Minibinder design against a CoA-binding protein

The target was a CoA-binding protein from Bacteria candidate phyla.

Target sequence: MKIALFGASPRPDSLALKIQNHTISWNQTFLPINPKYEEIDGIKTYPDLTSLPEMPDLVVFMTNPQISLTLLDQVATKKVKKVWFQPGSFDDSVISKAETLGLKINTTHCILVAPQNLVEEFVNKD

Starting binder sequence: DDDYYYAPGESSEEQLKRIAEYVVRELKEEGTFNYEEFKKRLRYFSKEEIEKIYEYAKELFEQ

Predicted structure:
Amino acid sequence: MKIALFGASPRPDSLALKIQNHTISWNQTFLPINPKYEEIDGIKTYPDLTSLPEMPDLVVFMTNPQISLTLLDQVATKKVKKVWFQPGSFDDSVISKAETLGLKINTTHCILVAPQNLVEEFVNKD
Amino acid sequence: DDDYYYAPGESSEEQLKRIAEYVVRELKEEGTFNYEEFKKRLRYFSKEEIEKIYEYAKELFEQ
């Protein structure tokens, strides 16, 4: 499974860095996205979704809702259908836009807490 | 700080409270609220973080 993270960060003890470490220990491909950084803990970081070297199966948002709203256009352009919003990354406008774009979204679980098979089922479900 | 992509007005404490809310919701549905099940879900957090989240979770569970 290939997991992209909007809002990747090198900050110690950040939830974003925990998500990076979790994904690697899960043996999944991690694709960090943040235009501020070229590399985070030895992992090449990309400025946007469209510059990724491969298509992600899941896009995770760890951004404030205003930024999340803007970034949804990239998700639609890349034709990714599965979106996972971390706590604090969405509001009603973000949800409404994601639904208008035809995306399947999670707004009810944190990826650091959810069982791995729940995440796999979300990604693989039609 | 200057990391614009995060929700920059949220403190680390507020982030831990949000995590507690999600864990409490899951454990209430399962009927299995205890510290060992809590630790299993938070294995990527430090011991100090887990203890803070658990204290928040106990308050929420009693509501």

Every structure and binding outcome here was computed, not measured.

1. The E26Y/R41Y candidate, set against the starting design, was a stronger predicted binder and became the best design so far. The start could not be placed reliably on the target. Now binder Tyr26, in helix 1, hydrogen-bonded to target His109 and packed against His109, Val113, Ala114 and Pro115, while binder Tyr41, in helix 2, grazed target Leu112 and Val113. Aromatic rings plausibly suited this largely nonpolar patch better than charges, though neither swap was tested alone.

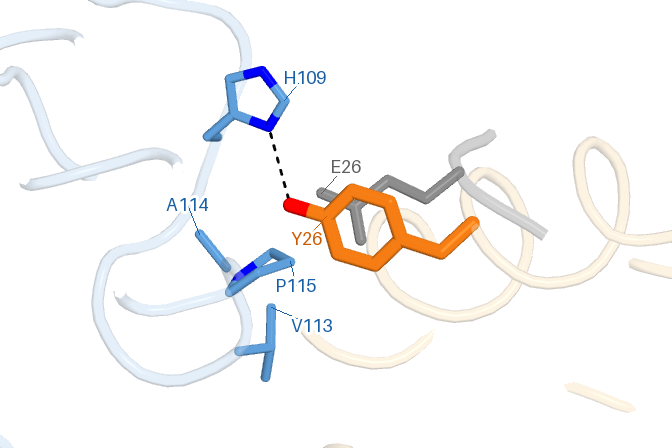
E26Y, with the old side chain gray, the new one orange, and target His109, Val113, Ala114 and Pro115 blue. Only one of the repeated predictions is pictured each time, with dashes for its possible hydrogen bonds; the text counts only contacts that most of the models share.

2. The predicted consequence of D3Y/Y22E was roughly preserved binding, and the swaps were not kept. Binder Asp3, in the N-terminal loop, had hydrogen-bonded to target Ser9 and Tyr37; tyrosine merely brushed target Ile67. In helix 1, binder Glu22 gave up the old ring's packing on target Pro87 and Thr108 but reached Val113 and hydrogen-bonded to the Cys110 backbone. Gains and losses may have cancelled.

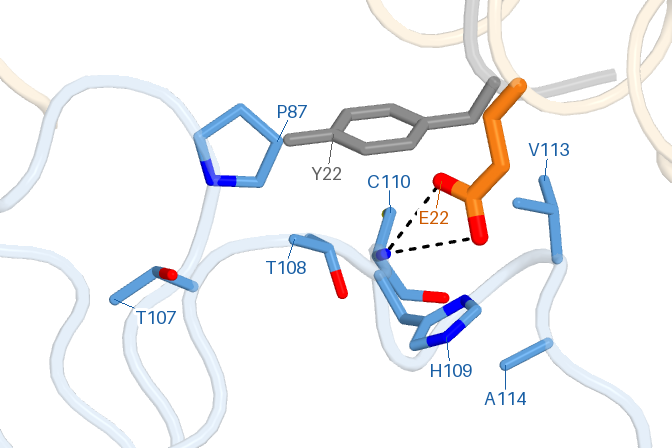
Y22E beside target Pro87, Thr108, His109, Cys110 and Val113.

3. The A7L/Y26F candidate was predicted to bind less strongly and was dropped. Binder Ala7, a loop residue, had rested against target Asn64, and phenylalanine lacked the hydroxyl with which binder Tyr26 could bond to target His109. No dependable pose emerged, so contacts could not show whether the added bulk or the missing hydroxyl was responsible.

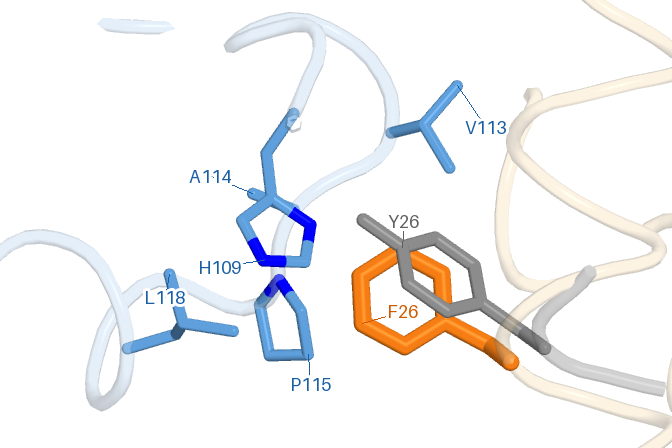
Y26F beside target His109, Val113, Ala114, Pro115 and Leu118.

4. What Q15A/Y26V/F45L/E49A produced was far weaker modelled binding, with no reliable placement, and it was discarded. Besides the Tyr26 ring, the binder lost Gln15, which had hydrogen-bonded to the backbone of target Asp13 and Leu15; Phe45, which had lain against target Lys18 and Leu112; and Glu49, which had formed a salt bridge with that lysine. Shrinking all four probably removed too much of the interface.

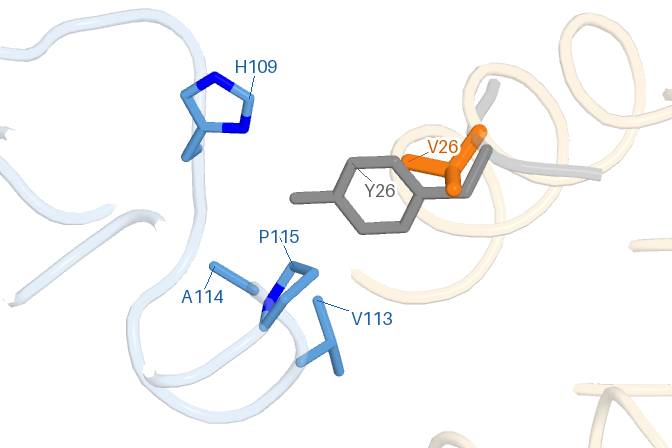
Y26V, laid onto the earlier design's pose, beside target His109, Val113, Ala114 and Pro115.

5. The Y22E/Y44V candidate, set against the best design so far, was a stronger predicted binder, and both swaps were carried forward. Binder Glu22 again bonded to the backbone of target Cys110. At binder loop position 44, valine gave up tyrosine's hydrogen bonds to target His22 and Ser25 and sat against Lys18 and His22, while neighbouring binder Arg43 gained contact with target Trp26. Comparison with candidate 2 suggested that the benefit depended on what accompanied Y22E, but the contacts offered no clear reason.

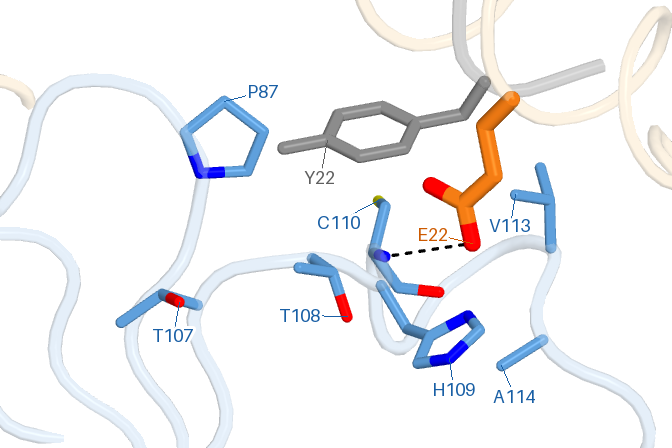
Y22E with target Pro87, Thr108, His109, Cys110 and Val113.

6. The computed consequence of D3Y/E10L was essentially unchanged binding, so neither swap was adopted. Binder position 3 went from grazing target Lys36 to packing against Ile67. In the same binder loop, Leu10 covered target Pro87 as well as Gly88, which glutamate had already touched. Elsewhere, binder Glu22 gained a hydrogen bond to target His109, and binder Ser12 lost one to target Asp13. The added packing brought no evident net benefit.

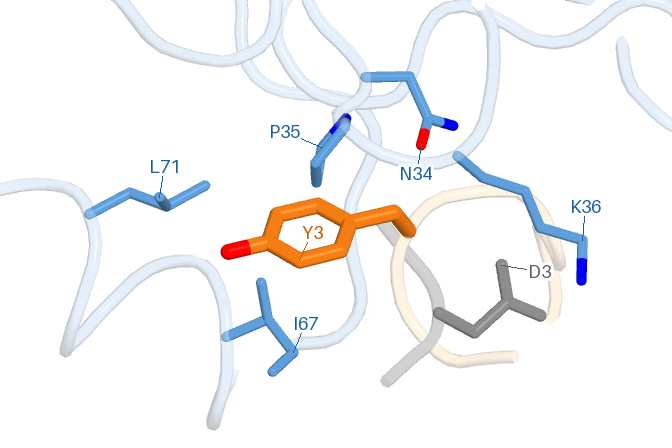
D3Y near target Asn34, Pro35, Lys36, Ile67 and Leu71.

7. The E10L/Q15F candidate was expected to bind more strongly and became the best design so far. Binder Leu10 again covered target Pro87 and Gly88. In helix 1, binder Gln15 had by now only packed against target Leu15, whereas phenylalanine spanned target Leu15, Pro87 and Cys110. Since E10L had brought no gain alongside D3Y, a ring bridging these nonpolar residues was the likelier contributor, though it was not isolated.

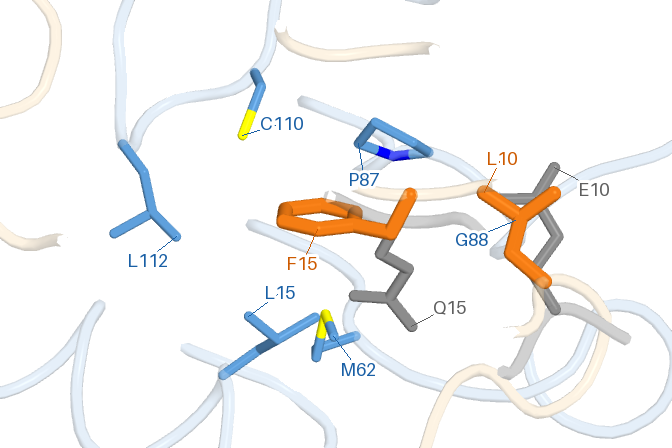
Q15F and E10L among target Leu15, Met62, Pro87, Gly88 and Cys110.

8. What D2N/L10V/R25K/E49Y produced was much weaker predicted binding, and it was rejected. Salt bridges vanished between binder Asp2 and target Arg11 and between binder Glu49, in helix 3, and target Lys18. Binder Lys25 did not reproduce arginine's hydrogen bond to the backbone of target Thr108, and the shorter binder Val10 no longer reached target Pro87. Losing the acidic partners of basic target residues plausibly contributed.

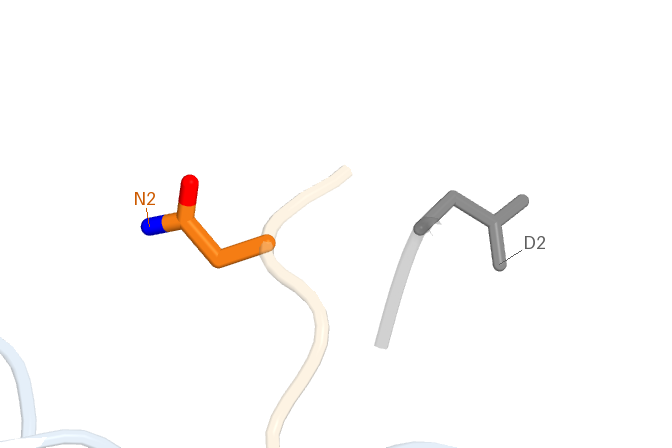
D2N, with the old binder laid onto the new pose and no target residue near enough to draw.

9. The D3Y/R18L/V23I/V44W candidate, compared with the best design so far, was a stronger binder in the model, and all four swaps were kept. Binder Trp44 packed along target Lys18, Asn21, His22 and Leu112 and hydrogen-bonded to His22, its indole offering a broad face and a donor that valine's side chain lacked. Binder Tyr3 settled against target Arg11 and Ser14, binder Ile23 maintained contact with target Val113, and binder Leu18 lost arginine's bond to the backbone of target Thr108. The pose also shifted, bringing binder Pro8 onto target Thr63 and Gly88, so no single swap could be credited.

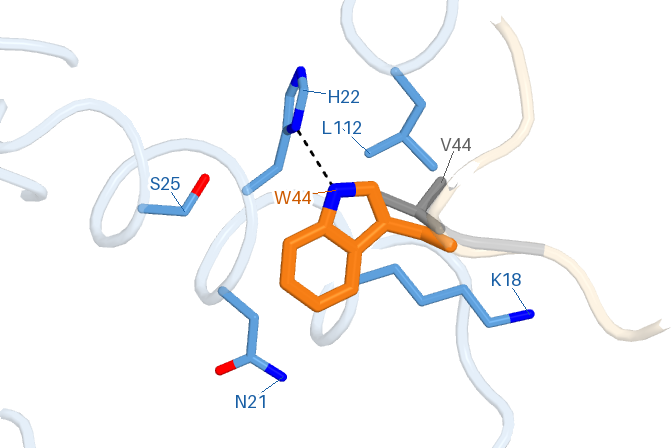
V44W beside target Lys18, Asn21, His22, Ser25 and Leu112.

10. The predicted consequence of P8A/E37R was weakened binding, and the pair was set aside. Binder Pro8 had nestled against target Met62, Thr63, Asn64 and Gly88; alanine only skimmed target Pro87, Gly88 and Ser89. Binder position 37, in helix 2, made no lasting contact in either form. That pointed toward the proline, whose ring may have both supplied packing and stiffened its loop.

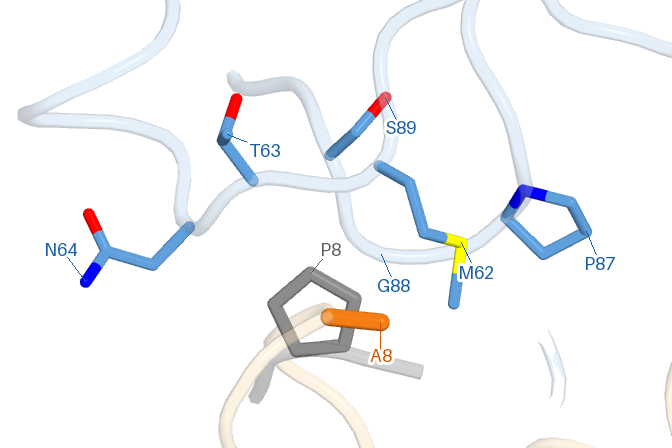
P8A near target Met62, Thr63, Asn64, Pro87, Gly88 and Ser89.

11. The D2Q/Y3L/R25L/W44T candidate was computed to bind less strongly and was not retained. Binder Thr44 touched target His22 and bonded through its backbone to target Lys18, but lacked tryptophan's reach. Binder Leu25 lost the bond to target Thr108, and binder Leu3 left target Arg11 and Ser14. Binder position 2 was marginal before and after, so the other three swaps seemed likelier causes.

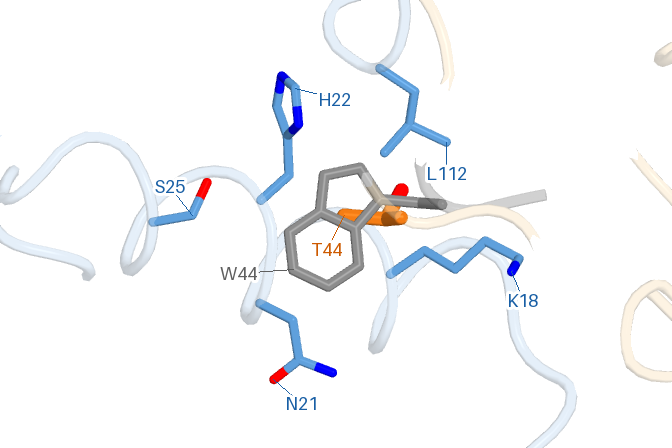
W44T beside target Lys18, Asn21, His22, Ser25 and Leu112.

12. What D1N/I23P/R25E/Y26W produced was far weaker computed binding, without a trustworthy pose, and it was discarded. Binder Asp1 had formed a salt bridge with target Lys36, while binder Ile23, Arg25 and Tyr26 had held helix 1 against the target stretch from Thr108 to Leu118. Proline may have disrupted that helix, glutamate could not replace arginine as a hydrogen-bond donor, and tryptophan may have fitted poorly. These effects could not be separated.

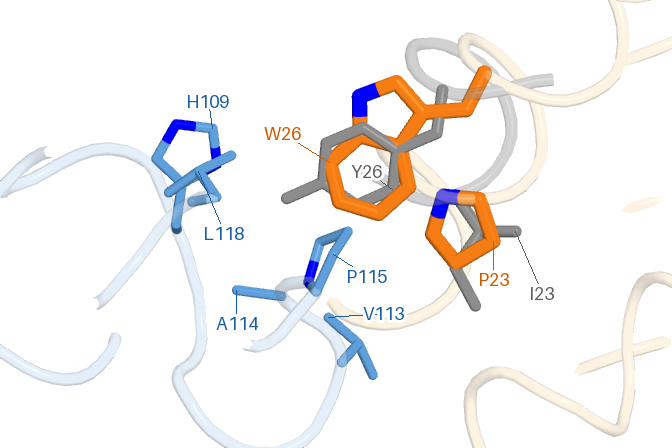
Y26W and I23P near target His109, Val113, Ala114, Pro115 and Leu118.

13. The Y3M/Y5R/L10P/F45H candidate, set against the best design so far, was a much weaker predicted binder and was dropped. Binder Tyr5 had packed against target Asp13 and paired backbone to backbone with target Leu15. Arginine instead paired with target Asn64 and lay near target Arg11, where like charges probably repelled. Binder Met3 moved to target Ile67, binder Pro10 left target Pro87 and Gly88, and binder His45 touched target Lys18 in place of the nonpolar Leu15 and Leu112.

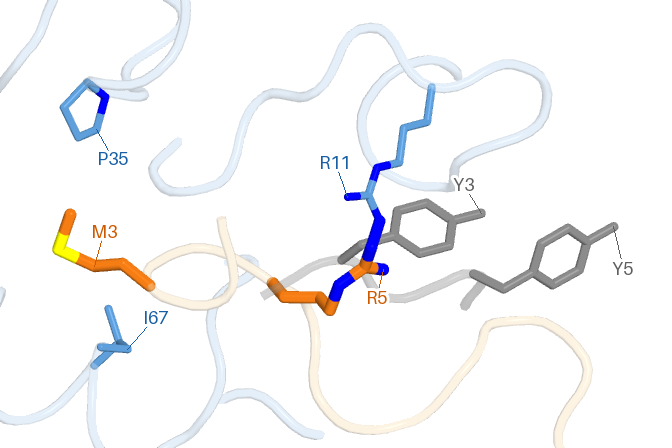
Y5R and Y3M near target Arg11, Pro35 and Ile67, with the old binder laid onto the new pose.

14. The modelled consequence of P8A/L60I was weakened binding, and neither swap was kept. Binder Ala8 still met target Gly88 but lost Met62, Thr63 and Asn64, and binder Arg43 lost its hydrogen bond to target Ser25. Binder position 60, in helix 3, had no consistent contact before or after, which again implicated the proline.

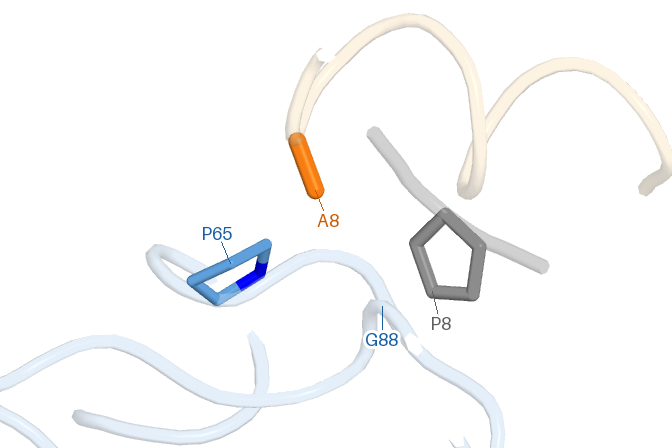
P8A near target Pro65 and Gly88, with the old binder laid onto the new pose.

15. The Y3N/Y5R/L10A/R43K candidate was expected to bind less strongly and was rejected. Binder Arg5 again sat close to the like charge of target Arg11. Binder Asn3 lost the packing on target Arg11 and Ser14, binder Ala10 traded target Pro87 and Gly88 for Leu15, and binder Lys43 only brushed target Ser25. Binder Pro8 also shed contacts while Tyr4 gained others, suggesting a less favorable seating of the loop.

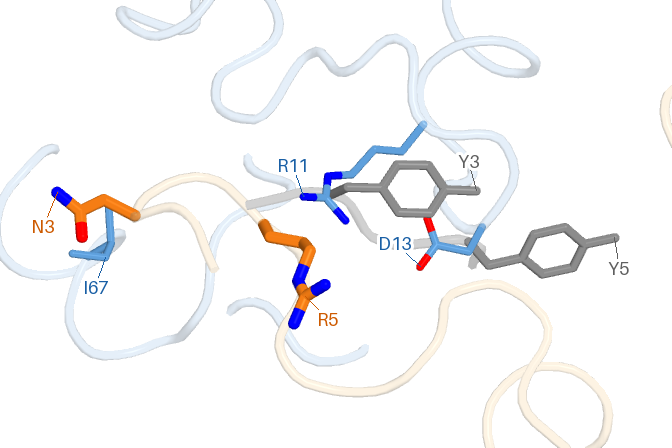
Y5R and Y3N near target Arg11, Asp13 and Ile67, with the old binder laid onto the new pose.

16. What P8A/E29K produced was weaker predicted binding, and it was not adopted. Binder Ala8 kept only a faint contact with target Gly88, and binder position 29, in helix 1, engaged the target steadily in neither form. P8A had now fared worse with three different partners outside the interface, good circumstantial evidence that proline mattered.

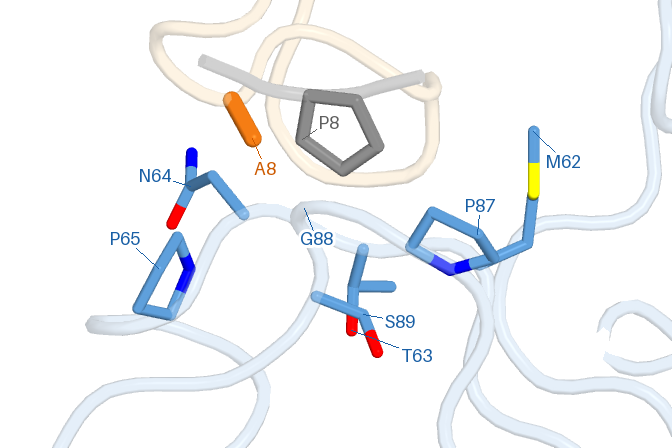
P8A beside target Met62, Thr63, Asn64, Pro87 and Gly88.

17. The D1E/Y5G/F45Y/E49D candidate, compared with the best design so far, was a far weaker binder in the model and was discarded. Both acidic swaps preserved charge, yet the salt bridges to target Lys36 and Lys18 disappeared, hinting that side-chain length mattered. Binder Gly5 had no ring to lay against target Asp13, and binder Tyr45 exchanged target Leu15 and Leu112 for Lys18. The pose shifted too, so some losses may have been indirect.

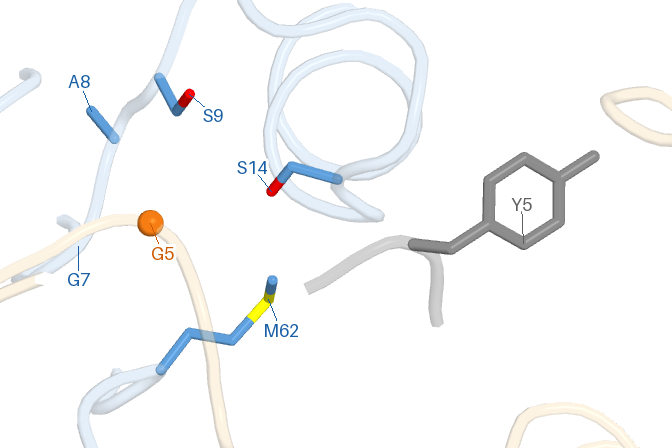
Y5G near target Gly7, Ala8, Ser9, Ser14 and Met62, with the old binder laid onto the new pose.

18. The predicted consequence of A7G/W44V was weakened binding, and the swaps were left out. Binder Val44 still packed against target Lys18, Asn21 and His22, but lost target Leu112 and the hydrogen bond to His22. Binder position 7 hardly met the target either way. This supported a preference for tryptophan at 44, although glycine may also have loosened the loop, since binder Pro8 lost target Thr63.

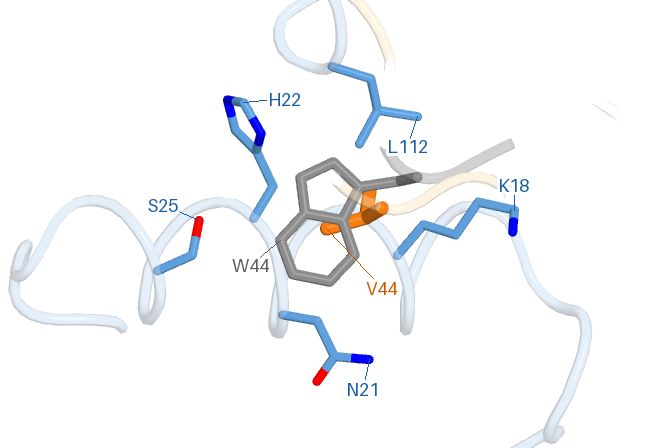
W44V beside target Lys18, Asn21, His22, Ser25 and Leu112.

The best design overall was candidate 9, which carried D3Y/E10L/Q15F/R18L/Y22E/V23I/E26Y/R41Y/Y44W relative to the start. Its predicted binding was far stronger than the starting design's, and its interface was modelled with confidence.

Final binder sequence: DDYYYYAPGLSSEEFLKLIAEEIVRYLKEEGTFNYEEFKKYLRWFSKEEIEKIYEYAKELFEQ

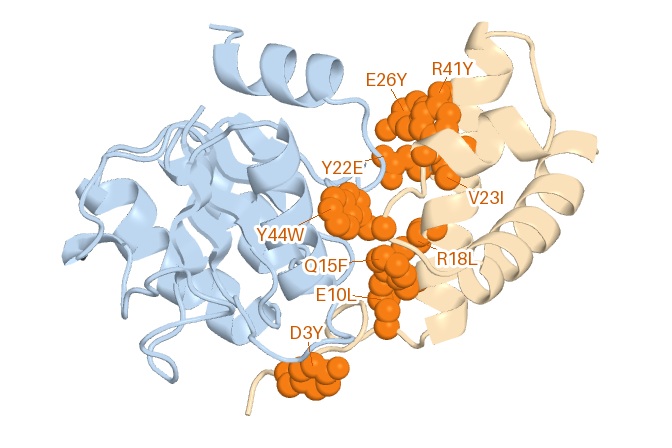
The final complex, with the target pale blue, the binder pale orange and side chains that differ from the start as orange spheres.

The predictions favored a binder that covered the target stretch from Thr108 to Pro115 with nonpolar packing edged by hydrogen bonds. Binder Tyr26 supplied both, Ile19, Ile23 and Tyr41 added packing, and Glu22 and Arg25 bonded to the target backbone. Around target Pro87 and Gly88, they favored proline at binder position 8, leucine at 10 and phenylalanine at 15. Along the target helix from Leu15 to Ser25, they favored arginine at binder position 43, tryptophan at 44, phenylalanine at 45 and a glutamate at 49 to reach target Lys18. Aromatic character alone did not explain position 44, since valine had replaced tyrosine in an improved candidate. At the binder's N-terminus, the preferred arrangement laid Tyr3 and Tyr5 against the target loop from Arg11 to Ser14 and paired binder Asp1 with target Lys36.

The predictions disfavored candidates with alanine at binder position 8, arginine or glycine at 5, proline within helix 1, a small residue in place of Trp44, or replacements for Arg25, Tyr26, Phe45 or Glu49. Because every candidate combined swaps, these preferences remained inferences, with the case for keeping binder Pro8 the most direct.